A nanobody against the TonB C-terminal region of Flavobacterium segetis

The target was the C-terminal region of a TonB protein from Flavobacterium segetis. Its site combined one face of a helix with neighbouring strand and loop residues.

Target sequence: MTTELKKLFFPTYLHPEYPGGKKEFYTYLADTFKAPTNIKGQVIISFFVETDGTLNDFKIIKSINKEIDLAVIKVLVNALRWTPGQIDGVITRAKYTLPLTFQ

Starting nanobody: QVQLAESGGGLVQPGGSLRLSCSASGGPDFFLNMGWYRQAPGKQRELVASISENRYGNTNYADSVKGRFTISRDNVEKRVYLEMNNLKPEDTAVYYCNARFLEDSYWGQGTQVTVSS

A model of the two together, with the target as the first chain:
């Protein structure tokens, strides 16, 4: 199987990523997110990382409450530009799903 | 409920300027996108300009208004502005304010802009 044929069946995918990776992203979230007291549960939000690194098309997949949902989205829209995803070296918009658990 | 109030429309000569304003009351503390659409008689409503709520303030303009119209927003008051310069007769339309949050979209009642000699 040639290298070119292998690329047709097994494309190289790079996931979108916050500058500095997951550690820096969760540090940003911890430093900027102001949760109401006594919140337990999980919120799941999806969004697209655009080719310019901005976030768009937010969707609430799982909600704790409206106040938490708004607070998470506010933190995300104020984030630094992400590194966009790639398919075979071509920068492309890509979906990111973010679960946040509060214990 | 969410209410959008437009102002600033009117009659102006070709080459003139107008500034539209839209204020939102009720609903979420912020909208993810706010903008302006327009509809001339017998035509479909079309995007004029929009601005995103992010730290970079991304904008989108219809090709027909690029370089002539400028959208801006006041994040503190949930308000958006459209500065329209070098107006042409083909800009004559009802201009509608639009605000979006997640899957929800809200519309104002519209303000008439007429460009005529």
């Amino acid at each position: 199987m040639t290298t070119e044929l292998k690329k047709l069946f097994f494309p190289t995918y790079l996931h979108p990523e916050y500058p500095g990776g997951k550690k820096e992203f969760y540090t940003y979230l911890a430093d900027t997110f102001k949760a109401p007291t006594n919140i337990k549960g999980q919120v799941i939000i999806s969004f697209f990382v655009e080719t310019d690194g901005t976030l768009n098309d937010f969707k609430i997949i799982k909600s704790i409450n409206k106040e938490i949902d708004l607070a998470v989205i506010k933190v995300l829209v104020n984030a630094l530009r992400w590194t966009p995803g790639q398919i075979d070296g071509v920068i492309t918009r890509a979906k990111y799903t973010l679960p946040l658990t509060f214990q | 409920q969410v209410q959008l109030a437009e102002s600033g429309g009117g009659l102006v000569q070709p080459g003139g300027s107008l500034r539209l304003s839209c204020s939102a009351s009720g609903g979420p503390d912020f909208f993810l996108n706010m903008g302006w659409y327009r509809q001339a008689p017998g035509k479909q409503r079309e995007l004029v300009a929009s601005i995103s709520e992010n730290r970079y303030g991304n904008t989108n303009y219809a090709d027909s208004v690029k370089g002539r119209f400028t959208i801006s927003r006041d994040n503190v008051e949930k308000r958006v502005y459209l500065e329209m310069n070098n107006l042409k007769p083909e800009d004559t339309a009802v201009y509608y304010c639009n605000a979006r949050f997640l899957e929800d979209s809200y519309w104002g009642q519209g303000t008439q802009v007429t460009v005529s000699s």

Numbering runs sequentially along each chain, without an antibody scheme. Target Leu70, Ile73 and Val77 on the helix formed a hydrophobic surface with Phe58, accompanied by the polar Lys74 and Asn78. The nanobody's CDR2 loop also reached target Asp52, Thr54, Leu80 and Arg81. All structures and outcomes here were computed, not measured. Every replacement was made in the binder, on the best design so far, called the working design.

In the first trial, phenylalanine 30 to methionine, glutamate 53 to leucine and arginine 55 to lysine gave a predicted interface far worse than the starting one. Phe30 had rested against target Leu70, Ile73 and Lys74, Glu53 had formed a salt bridge with Lys74, and Arg55 had hydrogen-bonded to the backbone of Val77 and Asn78. The variant could not be placed reliably, and no single replacement could be blamed.

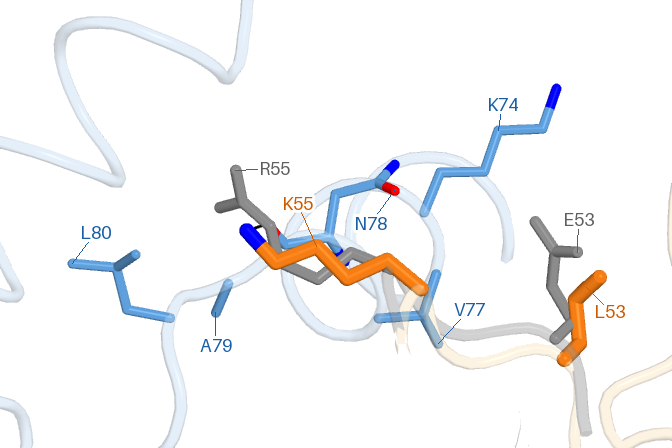
Arginine 55 to lysine and glutamate 53 to leucine, with old side chains gray, new ones orange and target residues, including Lys74 and Asn78, blue. The close-ups each come from a single predicted structure, whose polar contacts are dashed; the discussion ignores those that don't recur across predictions.

The second trial changed phenylalanine 30 to threonine and tyrosine 56 to leucine, and predicted binding declined steeply. Tyr56 had lain against target Thr54, Leu80 and Arg81 and hydrogen-bonded to the Arg81 backbone. Leucine's side chain cannot form hydrogen bonds, and removing both rings may have loosened the helix and loop contacts together.

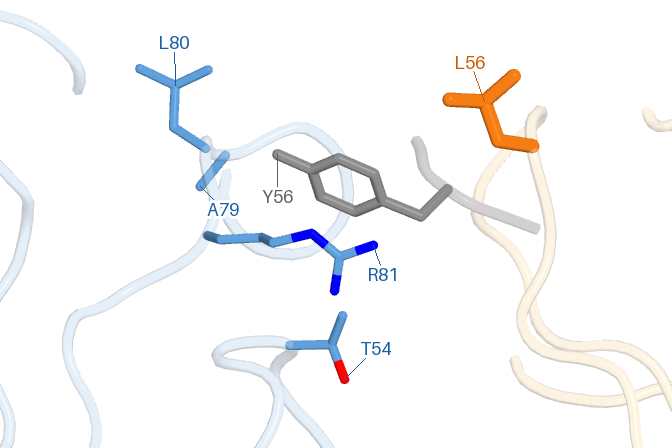
Tyrosine 56 to leucine, overlaid on the earlier pose beside target Thr54, Leu80 and Arg81.

Predicted affinity after leucine 32 to phenylalanine, arginine 55 to isoleucine and tyrosine 56 to tryptophan turned out much lower. Leu32 had touched target Phe58. The larger rings may have fitted poorly, and isoleucine lacks arginine's hydrogen-bonding side chain, but no dependable structure emerged to separate these explanations.

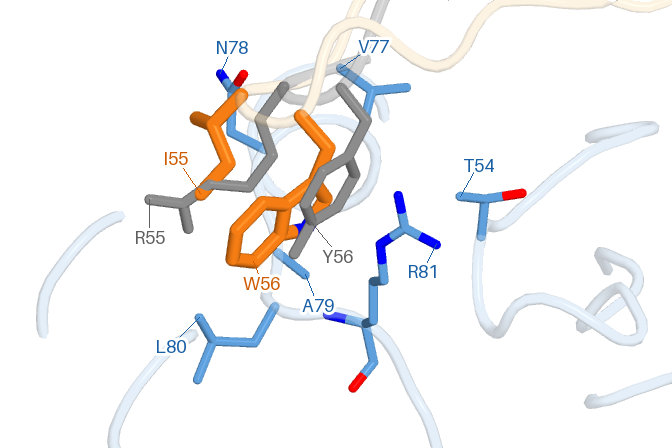
Tyrosine 56 to tryptophan and arginine 55 to isoleucine near target Asn78, Leu80 and Arg81.

Modelling suggested that proline 28 to phenylalanine with leucine 32 to tyrosine left affinity far lower than before. Pro28 had only grazed target Leu70, though its rigidity may have shaped CDR1. Tyrosine also brought bulk and a hydroxyl to the hydrophobic contact between Leu32 and target Phe58.

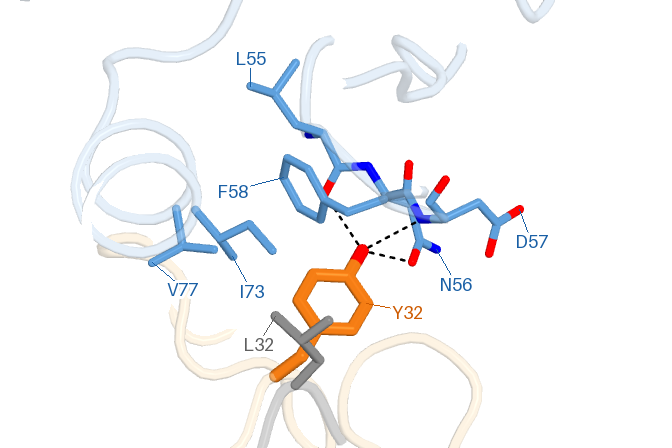
Leucine 32 to tyrosine near target Phe58, Ile73 and Val77.

With arginine 55 to asparagine, tyrosine 56 to threonine and phenylalanine 101 to asparagine, the modelled association deteriorated sharply. Arg55 and Tyr56 had both leaned on target Leu80, and Phe101 on Leu70. Short polar side chains probably could not cover the same surface.

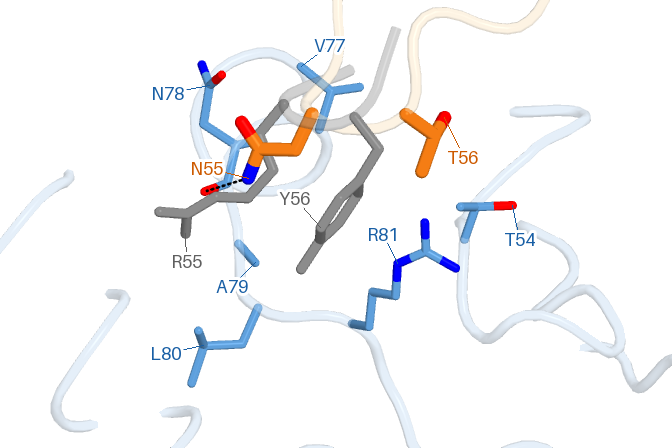
Arginine 55 to asparagine and tyrosine 56 to threonine near target Asn78, Leu80 and Arg81.

The variant combining phenylalanine 30 to leucine, leucine 32 to valine and arginine 55 to leucine looked like a large step backward in the predictions. It shrank the side chains facing the target's helix and Phe58, and removed the group that had bonded to the Asn78 backbone. Any of these losses could have contributed.

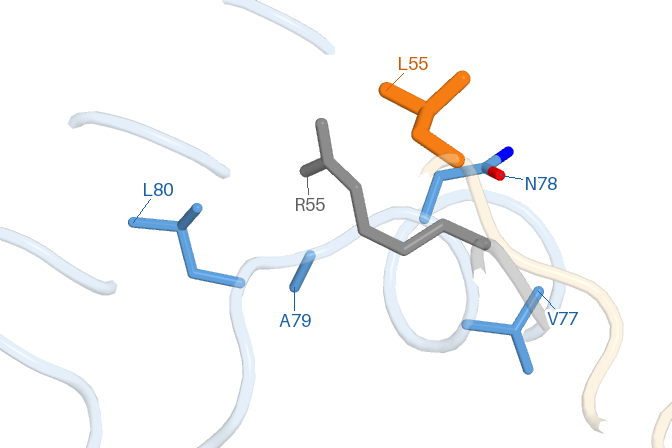
Arginine 55 to leucine near target Val77, Asn78 and Leu80.

The interface computed for leucine 32 to valine with asparagine 54 to phenylalanine was far worse than the working design's. Leu32 had met target Phe58, and Asn54 had met Val77. Valine may have fallen short, or the new ring may have crowded the helix; the variant's position was too uncertain to tell.

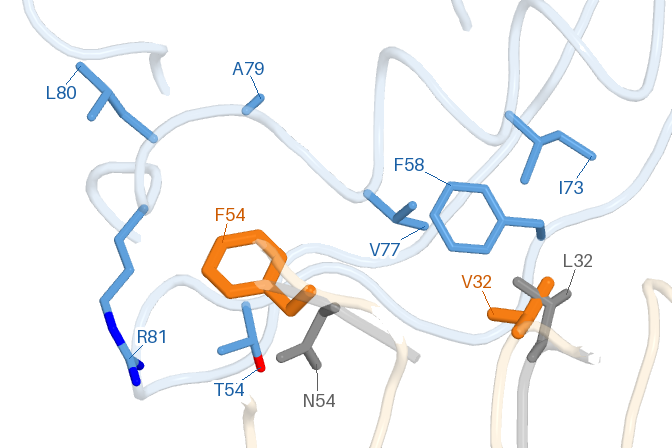
Asparagine 54 to phenylalanine and leucine 32 to valine near target Phe58 and Val77.

The eighth trial changed leucine 32 to lysine and leucine 102 to phenylalanine, and the outcome was a large decline in expected binding. Both leucines had contacted target Phe58, with Leu102 also reaching Ile73. Burying a charge there would probably be costly, although the bulkier ring could also have interfered.

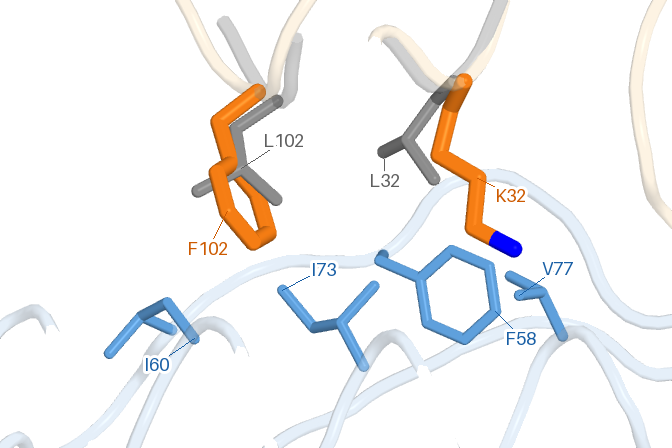
Leucine 102 to phenylalanine and leucine 32 to lysine, overlaid on the earlier pose beside target Phe58 and Ile73.

Computed affinity following phenylalanine 30 to leucine and glutamate 103 to asparagine came out much lower. Phe30 had covered part of the target helix, whereas Glu103 had no lasting target contact. Losing the ring or the charge may have mattered, but the contacts did not explain so large a fall.

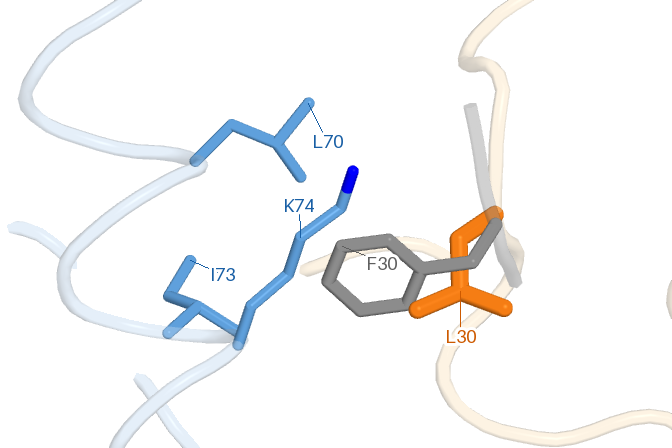
Phenylalanine 30 to leucine near target Leu70, Ile73 and Lys74.

Modelling indicated that leucine 32 to methionine, arginine 55 to tryptophan and asparagine 58 to lysine left affinity far below the working design's. Binder Asn58 had hydrogen-bonded to target Asp52. Lysine might have paired with that acid, but any benefit was apparently outweighed, perhaps by its length or by disturbed packing at target Phe58 and Leu80. The starting nanobody remained the working design.

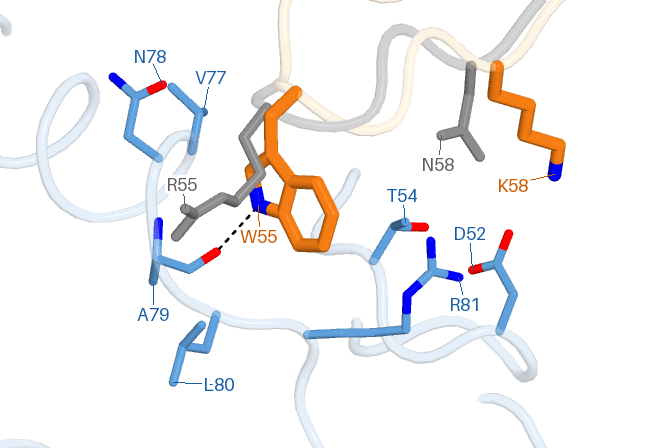
Arginine 55 to tryptophan and asparagine 58 to lysine near target Asp52, Asn78 and Leu80.

With phenylalanine 30 to isoleucine and glutamate 53 to serine, the predicted association improved. Ile30 touched only target Lys74, Ser53 made no lasting contact, and Asn54 lost its contact with target Val77. However, binder Asp29 took over the salt bridge to Lys74, and Phe101 gained target Ile73. The benefit may therefore have come from neighbouring residues settling differently. Both replacements were carried forward.

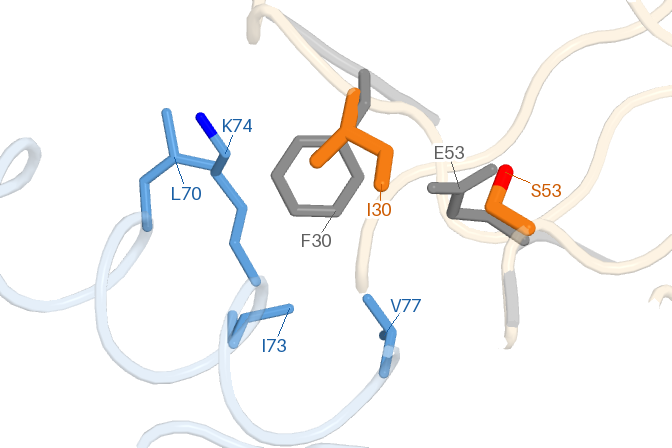
Phenylalanine 30 to isoleucine and glutamate 53 to serine near target Leu70, Ile73 and Lys74.

The variant with arginine 55 to leucine and asparagine 58 to tyrosine looked like a major setback for predicted binding. The old side chains had hydrogen-bonded to the target's Asn78 backbone and to Asp52. Leucine could not supply the first bond, and tyrosine was probably too long to reproduce the second.

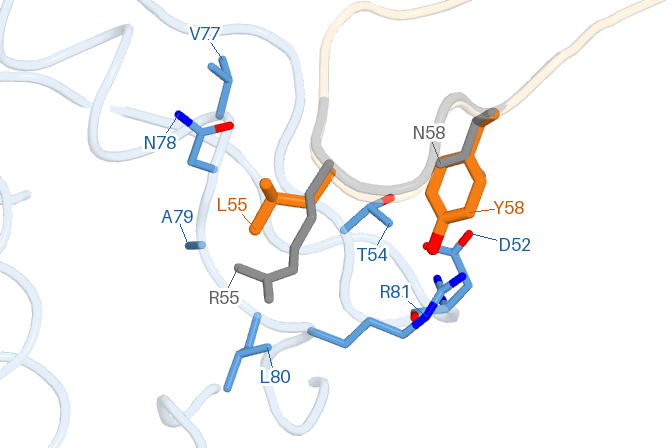
Asparagine 58 to tyrosine and arginine 55 to leucine, overlaid on the earlier pose beside target Asp52 and Asn78.

For phenylalanine 101 to tryptophan with leucine 102 to arginine, the modelled interface was far worse than the working design's. These CDR3 residues had together covered target Phe58, Leu70 and Ile73. A charged side chain and a wider ring plausibly suited that hydrophobic patch poorly, though neither was tested alone.

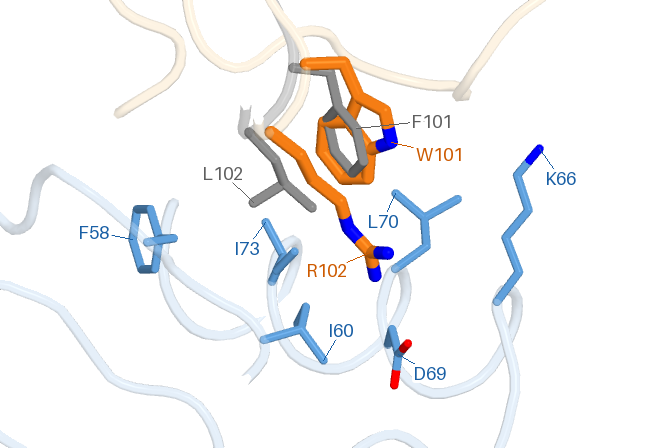
Leucine 102 to arginine and phenylalanine 101 to tryptophan, overlaid on the earlier pose beside target Phe58, Leu70 and Ile73.

The next trial changed serine 53 to leucine and tyrosine 56 to asparagine, and predicted binding fell heavily. Ser53 had no stable contact to lose, so the likelier cause was removing Tyr56 from target Thr54, Leu80 and Arg81. Leucine 53 could not be cleared, having also appeared in the first trial.

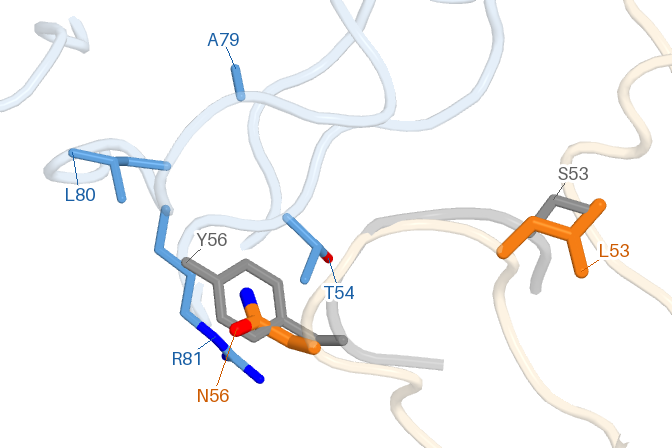
Tyrosine 56 to asparagine and serine 53 to leucine, with target Thr54, Leu80 and Arg81.

Expected affinity following isoleucine 30 to phenylalanine, serine 53 to tyrosine and phenylalanine 101 to valine turned out higher. The restored Phe30 again spanned target Leu70, Ile73 and Lys74, while Tyr53 lay against Lys74 and Val77. Val101 only brushed target Leu70, but Leu102 now reached it, and binder Asp104 gained a salt bridge with target Lys66. Broader aromatic cover of the helix may have outweighed the ring lost from CDR3. All three replacements entered the working design.

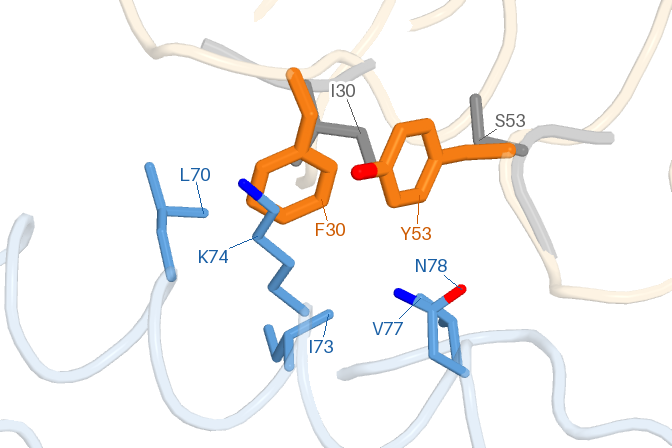
Isoleucine 30 to phenylalanine and serine 53 to tyrosine near target Leu70, Lys74 and Val77.

Modelling suggested that asparagine 33 to arginine with aspartate 104 to asparagine left affinity higher than before. Neither new residue held a steady target contact, and the salt bridge to target Lys66 disappeared. Elsewhere, Leu32 gained target Val77, Tyr53 gained Asn78, and the Arg55 backbone traded its hydrogen bond with Val77 for one with Asn78. The effect was perhaps indirect, through loop shape or overall charge, but the contacts did not establish a cause. Both replacements were kept.

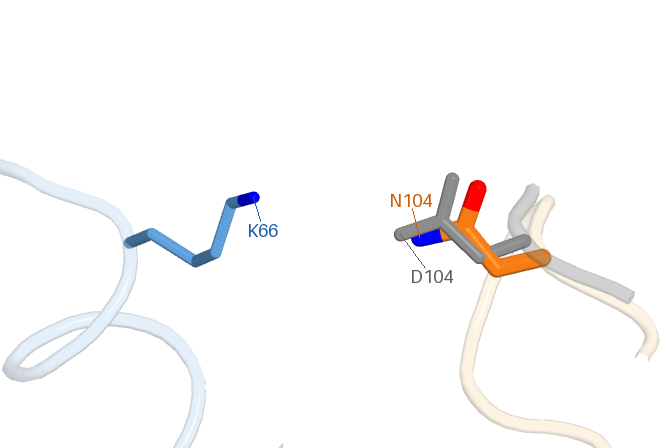
Aspartate 104 to asparagine beside target Lys66.

That design was the best overall, with a confidently predicted interface far better than the starting one. Its net replacements were asparagine 33 to arginine, glutamate 53 to tyrosine, phenylalanine 101 to valine and aspartate 104 to asparagine.

Final nanobody: QVQLAESGGGLVQPGGSLRLSCSASGGPDFFLRMGWYRQAPGKQRELVASISYNRYGNTNYADSVKGRFTISRDNVEKRVYLEMNNLKPEDTAVYYCNARVLENSYWGQGTQVTVSS

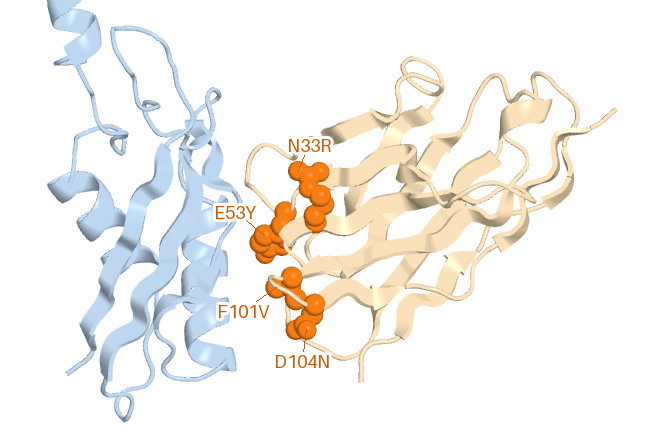
The whole final complex, with the target pale blue, the binder pale orange and side chains that differ from the start as orange spheres.

The predictions favored hydrophobic cover of the target's helix and Phe58. Binder Phe30 and Tyr53 supplied rings against the helix, both touching target Lys74, while Leu32 and Leu102 supplied medium-sized aliphatic side chains against Phe58 and Ile73. Position 101 could be as small as valine in that setting, and isoleucine served at 30 alongside Ser53. The salt bridges from binder positions 53 and 104 were dispensable in the combinations that improved.

In the rest of CDR2, the predictions favored keeping Asn54 against target Val77, a contact present again in the final design, Arg55 against Asn78 and Leu80, Tyr56 across Thr54, Leu80 and Arg81, and a short hydrogen-bonding Asn58 beside Asp52. Every variant that altered binder position 32, 54, 55, 56, 58 or 102 fared far worse and lacked a reliable bound structure, although each carried other replacements too. On that evidence, the changes to avoid were charge or extra bulk at the two leucines, and loss of the arginine and tyrosine at 55 and 56.